Engineer: The target is a DUF6922 domain-containing protein from Mucilaginibacter.

Target sequence: MDKPILSKQAFWDVDMDSIDYEKNALFVMESVINSGSLEDFRSIKRFYGDKKIAKTIINTKELGPKEVNFCCHVFKLKLQDFIYPIKKHSPALSADYYGA

Starting nanobody, numbered sequentially along the chain: QVQLQESGGGLVQPGGSLRLSCAASGSIFMIYAMGWYRQDPGKGRELVALIIFNGRTEYAGSVKGRFTISRDNAKNTVYLEMSSLKPEDTAVYYCNAERLVYDSEGENFWGQGTQVTVSS

Predicted structure:
Amino acid sequence: MDKPILSKQAFWDVDMDSIDYEKNALFVMESVINSGSLEDFRSIKRFYGDKKIAKTIINTKELGPKEVNFCCHVFKLKLQDFIYPIKKHSPALSADYYGA
Amino acid sequence: QVQLQESGGGLVQPGGSLRLSCAASGSIFMIYAMGWYRQDPGKGRELVALIIFNGRTEYAGSVKGRFTISRDNAKNTVYLEMSSLKPEDTAVYYCNAERLVYDSEGENFWGQGTQVTVSS
């Protein structure tokens, strides 16, 4: 498999056929964690492996508190492992969002 | 270990409404997704609605516009608001929680189910 199977949901504004999934791994991970479906998340776990996600995601500038906390639990990370400041608010959700 | 308890099922007339609740207890802080599935006898469980940790939702086509899933993080409870109920919505409804596990497949936890019957 030379690329993950991902929905357009998290990538509505990009040409997914042009993505270099090795060079842009952080962008792909951030997009899926912020806006992807459950299956998108399973796909990046299969494609990258949890070890690579853990090592890569700590470089994020694009995750909010909910997303960082999720990563800490799933990938056995601590808040202090994150290199950059965590955003104050999670990214905007779909029209189904009710302030959660 | 996550424990799930459904409530709110029952008998309702066509066109009626019900609210299902699923209270989660135990080690719930790593729950990636919670959802509602339904099952007819002798068949597999069908996804009805799903809500993930960041609030995003997914629905089966057959319930779109009639059912709404929501989450109350303070109570560790997920709800399924069902409206415009039809006889074909009759099923046992199960709550599911998926916990993601480092370097492994996710763990799935199921409630015992609650019966919903839509009949005159």

Analyst: All structures and changes in binding here are computed, not measured.

Engineer: I'm tempted to drop Tyr59Arg from the panel. Would that mean missing a better binder?

Analyst: No, it is predicted to bind about the same, so the starting design remains the parent. Tyr59, in CDR2, has no lasting contact with the target. Arginine only grazes the target's tail, Ala95 through Tyr98, while binder Lys64 comes to rest against that Tyr98. These peripheral contacts apparently add little.

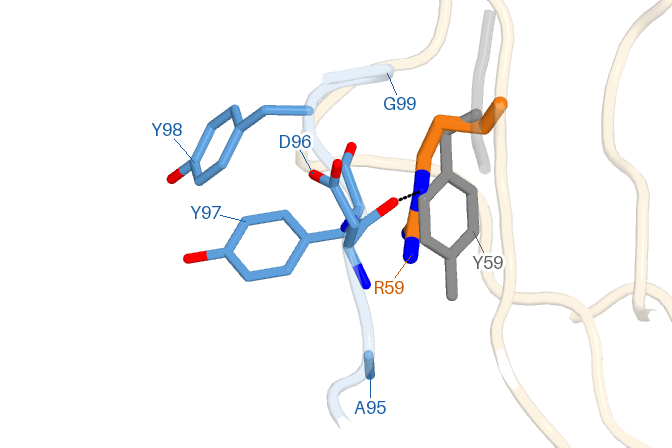
Tyr59Arg beside target Ala95 through Gly99, with the old side chain gray, the new one orange and target residues blue. In every panel, a dashed line is a polar contact in that particular model; some don't hold up in repeat predictions, and the text doesn't count them.

Engineer: Predict the outcome of Met30Gly on complex formation.

Analyst: Complex formation is predicted to be favoured, and this variant becomes the parent. Met30, in CDR1, lies against target His73, which glycine hardly reaches. However, neighbouring binder Phe29 gains a contact with target Asn69. Removing the side chain may give the loop room or flexibility to settle against that helix.

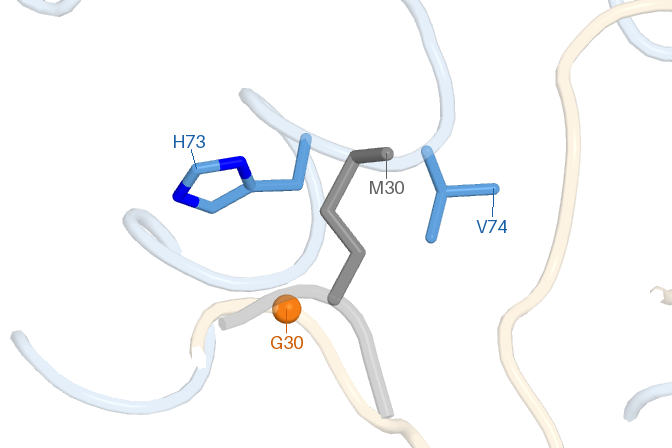
Met30Gly with target His73 and Val74.

Engineer: For my report, what is the expected effect of Ser104Asp on binding?

Analyst: It is expected to diminish binding sharply. Ser104, in CDR3, only brushes target Lys45 and Asp50, yet the aspartate variant has no reliable docked arrangement. An extra negative charge between binder Asp103 and Glu105, near the target's Asp50, could be repulsive, though there is no dependable structure to confirm that.

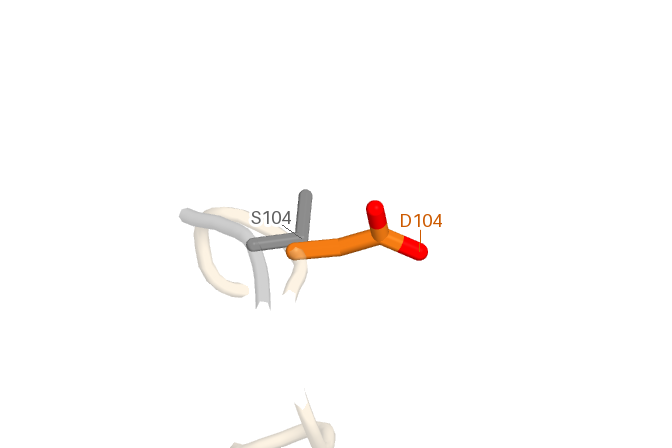
Ser104Asp, with no target residue close enough to be drawn.

Engineer: Does Tyr32Phe show enhanced affinity over the parent?

Analyst: No, predicted affinity is diminished. Either ring at this CDR1 position sits against target Leu38, Phe41 and Phe70, a hydrophobic patch. Binder Asn54 gains a hydrogen bond to the backbone of target Ile33, while Phe29 loses target Asn69. Since the mutation removes only a hydroxyl, that group seems useful, although the ring's own contacts don't show why.

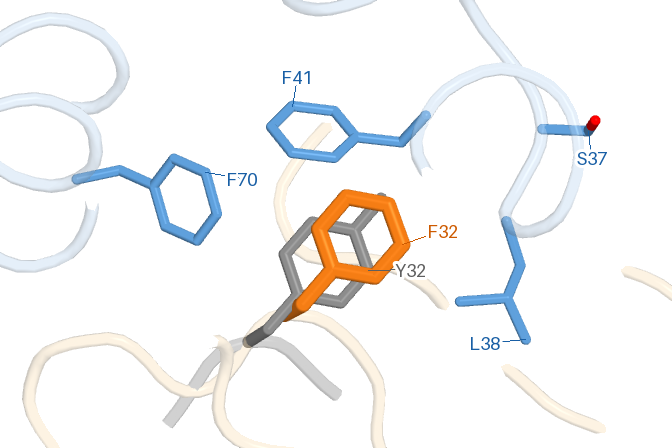
Tyr32Phe with target Ser37, Leu38, Phe41 and Phe70.

Engineer: Categorise Leu100Ile: affinity-enhancing, affinity-reducing or affinity-neutral.

Analyst: Affinity-reducing, by prediction. Leu100, in CDR3, nestles against target Phe41, Phe70 and Val74. Isoleucine keeps those partners and adds Lys45, but binder Phe29 again leaves target Asn69. Isoleucine branches closer to the backbone, so it may fit this surface less comfortably despite being similarly hydrophobic.

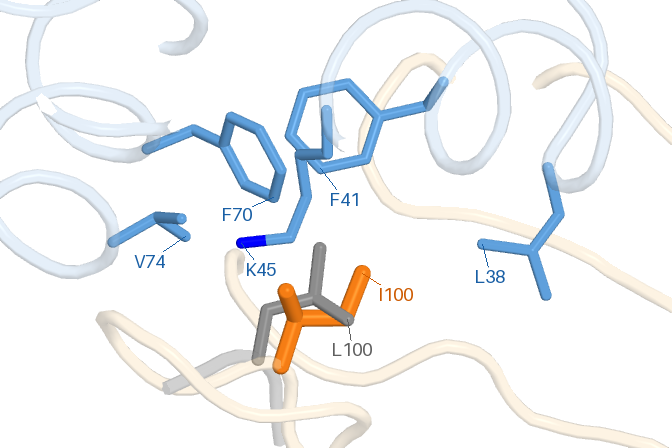
Leu100Ile with target Leu38, Phe41, Lys45, Phe70 and Val74.

Engineer: Which direction does affinity move with Tyr32His?

Analyst: Downward, in the prediction. Histidine retains target Leu38 and Phe70 but loses Phe41. The backbones of binder His32 and Ile31 form hydrogen bonds to target Tyr97, binder Ile52 reaches target Leu38, and binder Phe29 trades target Asn69 for Tyr98. These additions don't compensate, perhaps because a smaller, more polar ring covers the hydrophobic patch poorly. Tyrosine outperforms both replacements.

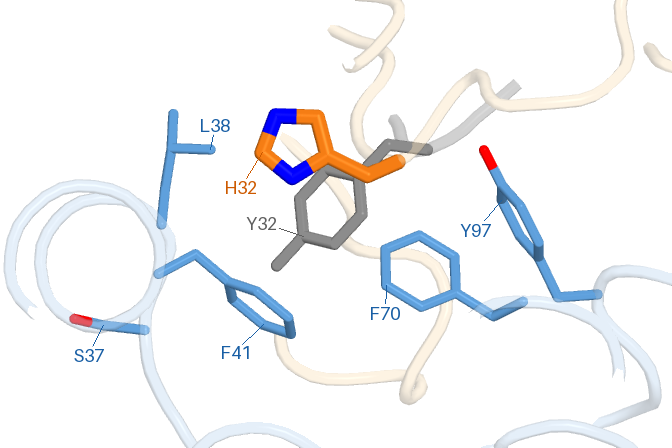
Tyr32His with target Ser37, Leu38, Phe41, Phe70 and Tyr97.

Engineer: Would leaving Glu98Ala off the panel cost me a better binder?

Analyst: No, drop it; predicted binding declines steeply. Glu98, in CDR3, forms a salt bridge with target Arg42. Alanine has neither the charge nor the reach for that, and the variant cannot be placed on the target with confidence. The charge pair probably helps anchor the loop.

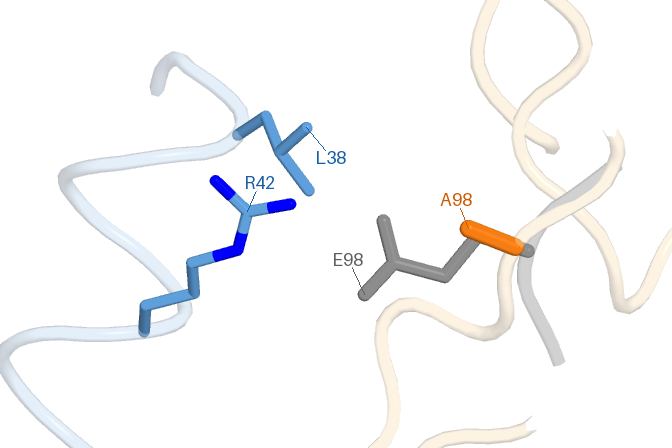
Glu98Ala laid onto the parent's pose, with target Leu38 and Arg42.

Engineer: What does Tyr102Ile do to complex formation?

Analyst: Complex formation is predicted to be strongly disfavoured. Tyr102, in CDR3, lies against target Asp50, Phe75 and Lys76, and its backbone hydrogen-bonds to that of target Val74. With isoleucine, no trustworthy binding mode emerges. A short, branched side chain probably cannot span the surface that the flat ring covers, and may also disturb the backbone pairing.

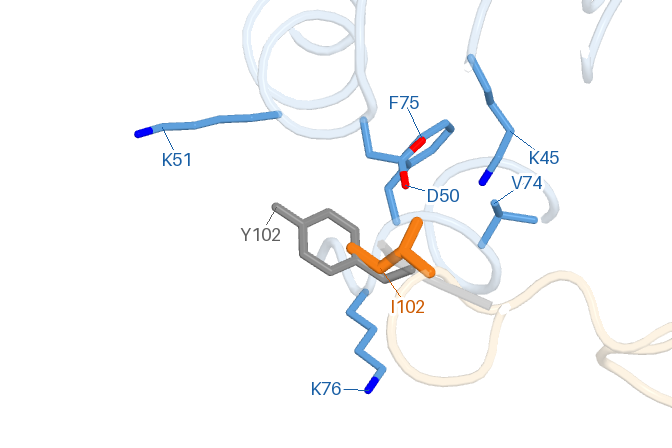
Tyr102Ile with target Lys45, Asp50, Lys51, Val74, Phe75 and Lys76.

Engineer: In brief, how is Gly30Leu expected to affect binding?

Analyst: It is expected to weaken binding greatly. Where glycine just skims target His73, leucine presses against Asn69, Phe70 and His73, and the nanobody shifts. Binder Ile31 gains target His73 and Ala33 gains target Leu38, but Phe29 loses target Asn69, and Tyr32 comes away from target Leu38 and Phe70. Methionine also trails glycine here, suggesting that bulk makes local contacts at its neighbours' expense.

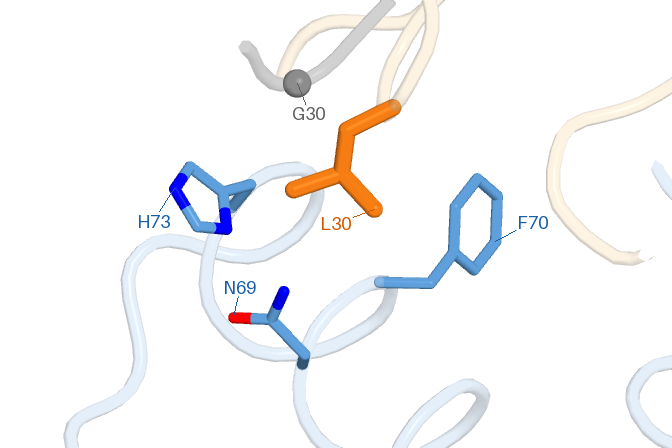
Gly30Leu with target Asn69, Phe70 and His73.

Engineer: Does Arg56Leu have higher affinity than the parent?

Analyst: No, its computed affinity is lower. Arg56, in CDR2, hydrogen-bonds to the backbone of target Asn34 and leans on Ser35 and Leu93. Leucine keeps only Ser35, and binder Phe29 loses target Asn69. Exposed backbone carbonyls suit a long hydrogen-bond donor, a role that leucine's side chain cannot fill.

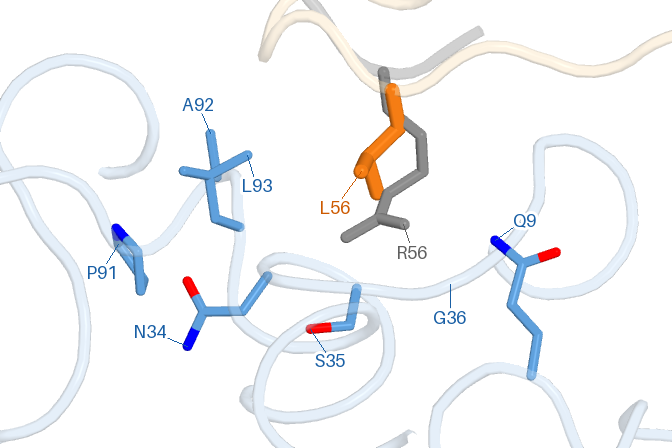
Arg56Leu with target Gln9, Asn34 through Gly36, and Pro91 through Leu93.

Engineer: Is Asn54Gly affinity-enhancing, affinity-reducing or neutral?

Analyst: It is predicted to be affinity-reducing. Asn54, in CDR2, rests against target Ala92, whereas glycine merely grazes Leu93, and the binder repositions. Its Tyr32 loses target Leu38 and Phe70, and its Phe29 loses target Asn69. Binder Ile31 gains target His73, but binder Asp103 now sits near the similarly negative target Asp50. Asparagine may help hold CDR2 in a shape that seats the other loops.

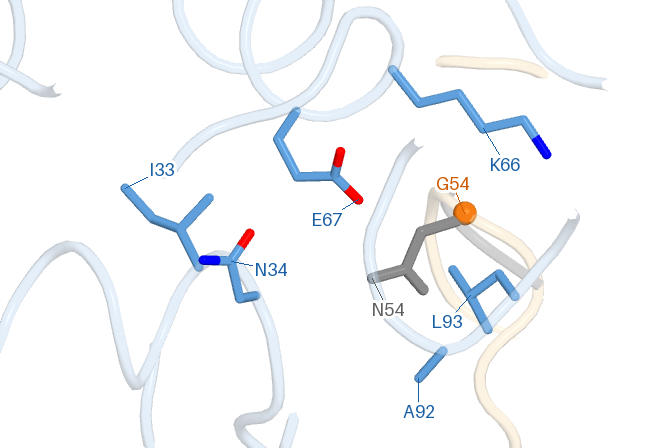
Asn54Gly with target Ile33, Asn34, Lys66, Glu67, Ala92 and Leu93.

Engineer: Which way does affinity go with Phe29Tyr?

Analyst: Sharply upward, as modelled, and this variant becomes the parent, retaining Gly30. In CDR1, tyrosine keeps phenylalanine's contact with target His73 but gives up Asn69, so that contact is evidently dispensable. The gains lie elsewhere: binder Tyr32 hydrogen-bonds to the backbone of target Gly36, while binder Asn54 bonds to the backbone of target Asn34 and meets Glu67. Binder Leu50 and Glu58 release target Leu38, and Glu58 also leaves Ser37. The new hydrogen bonds may account for the improvement, but how the added hydroxyl promotes them is unclear.

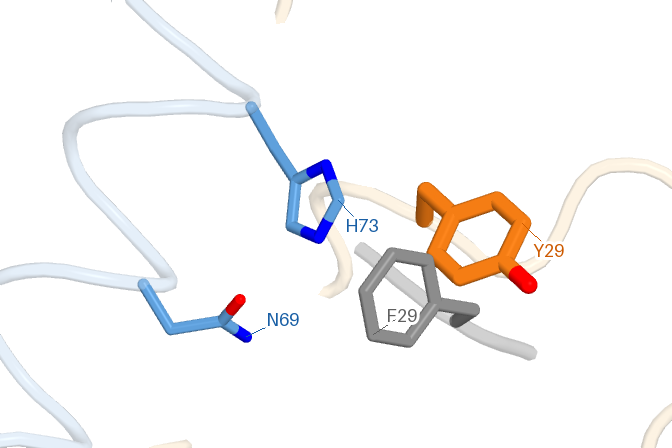
Phe29Tyr with target Asn69 and His73.

Engineer: If I skip Glu98Gly, am I missing a better binder?

Analyst: No, predicted binding falls substantially. In this parent, Glu98 touches target Leu38 as well as pairing with Arg42; glycine holds neither. Binder Leu100 picks up target Lys45, but Tyr32 and Arg56 lose hydrogen bonds to the backbone of target Leu38 and Gly36 respectively, and Asn54 loses its packing against target Glu67. Together with the alanine variant, this points to the salt bridge supporting the wider interface.

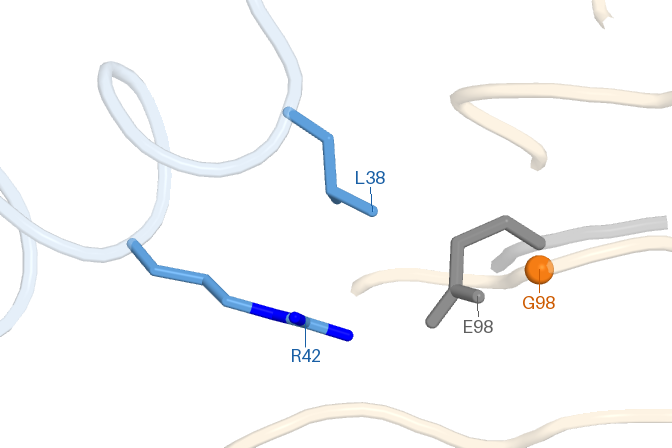
Glu98Gly with target Leu38 and Arg42.

Engineer: Predict how Arg56Ser affects complex formation.

Analyst: It is predicted to be heavily disfavoured. Arg56 now hydrogen-bonds along the backbone of target Asn34, Ser35 and Gly36, and contacts Ala92. Serine bonds to target Gln9 instead, and the nanobody moves. Binder Leu50, Ile52 and Asn54 find target Leu38, Ser37 and Ile33 respectively, but Tyr32 loses its bonds to the backbone of target Gly36 and Leu38, and Asn54 its bond to target Asn34. Polarity alone seems insufficient without arginine's reach and branching donor group.

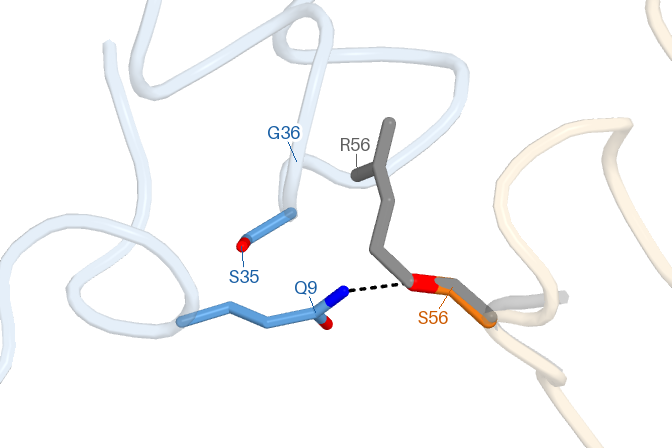
Arg56Ser with target Gln9, Ser35 and Gly36, the parent laid onto the variant's pose.

Engineer: What effect on binding should I report for Tyr29His?

Analyst: A large expected decrease. Histidine still contacts target His73, as tyrosine does. Yet binder Tyr32 loses its hydrogen bonds to the backbone of target Gly36 and Leu38, and binder Phe53 leaves target Lys66, while binder Glu58 regains its bond to Leu38. Phenylalanine also touches His73 and trails tyrosine, so that contact alone doesn't explain the preference. Tyrosine's length and hydroxyl may together position CDR1.

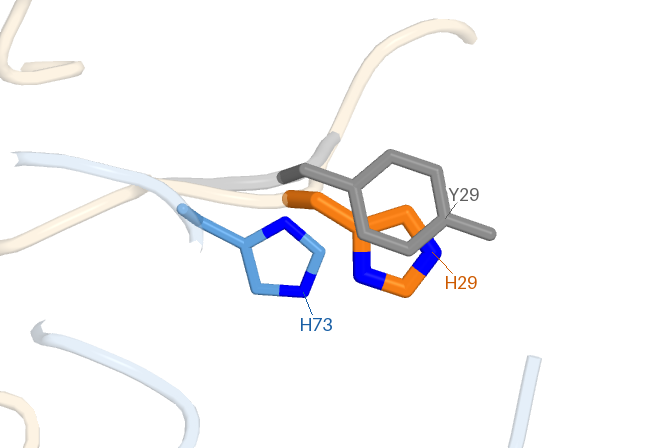
Tyr29His with target His73.

Engineer: Does Gly55Pro improve on the parent's affinity?

Analyst: No, predicted affinity is much diminished. Gly55, in CDR2, lightly touches target Leu93, and proline makes no persistent contact. Binder Glu58 returns to target Ser37 and Leu38, but Tyr32 and Asn54 lose their hydrogen bonds to the target backbone. Proline restricts the backbone angles that glycine allows, so it probably distorts the turn between binder Asn54 and Arg56.

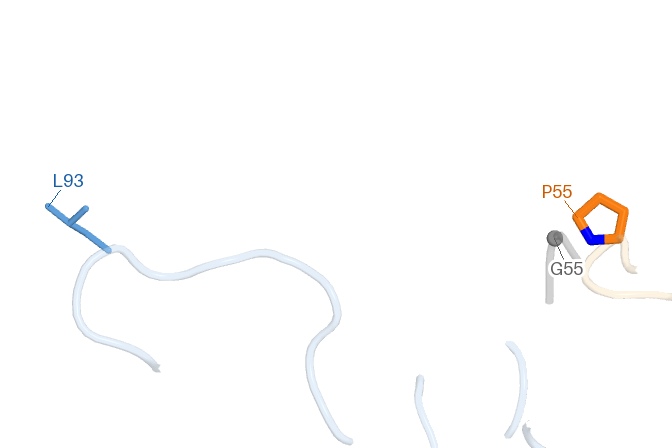
Gly55Pro with target Leu93.

Engineer: Which design comes out best overall?

Analyst: The one carrying Met30Gly and Phe29Tyr. It is predicted to bind far better than the starting nanobody, with moderate confidence in the modelled interface.

Final sequence: QVQLQESGGGLVQPGGSLRLSCAASGSIYGIYAMGWYRQDPGKGRELVALIIFNGRTEYAGSVKGRFTISRDNAKNTVYLEMSSLKPEDTAVYYCNAERLVYDSEGENFWGQGTQVTVSS

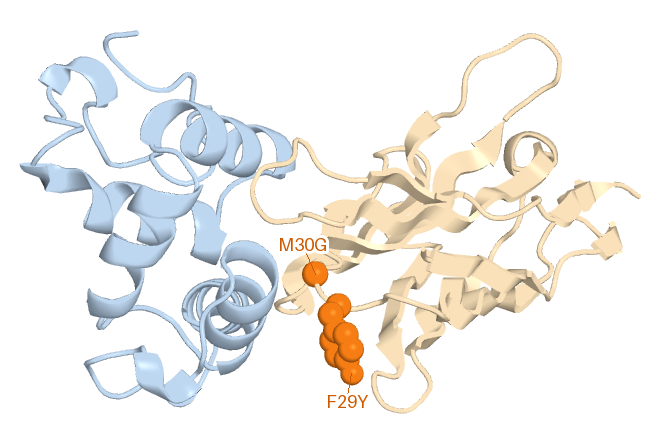
The final complex, with the target pale blue, the binder pale orange and side chains that differ from the start as orange spheres.

Engineer: What does this target want from a binder?

Analyst: The predictions favour covering its hydrophobic patch around Leu38, Phe41 and Phe70 with binder Tyr32 and Leu100. Beside that patch, they favour acidic Glu98 facing target Arg42, and aromatic Tyr102 against target Phe75 and Lys76. Binder Phe53 also contacts target Phe70, and Glu105 pairs with target Arg46, though neither is tested by mutation.

The target's backbone from Asn34 to Leu38 appears to want hydrogen-bond partners, supplied by binder Tyr32, Asn54 and Arg56. Near target His73, the preferred combination is tyrosine at binder position 29 and glycine at 30.

The predictions argue against bulk at binder position 30, proline at 55, aspartate at 104, and shortening the side chains at 54, 56 or 98. Even conservative swaps at 32 and 100 fare worse, and added contacts tend not to help when they come at the cost of Tyr32's hold on the target.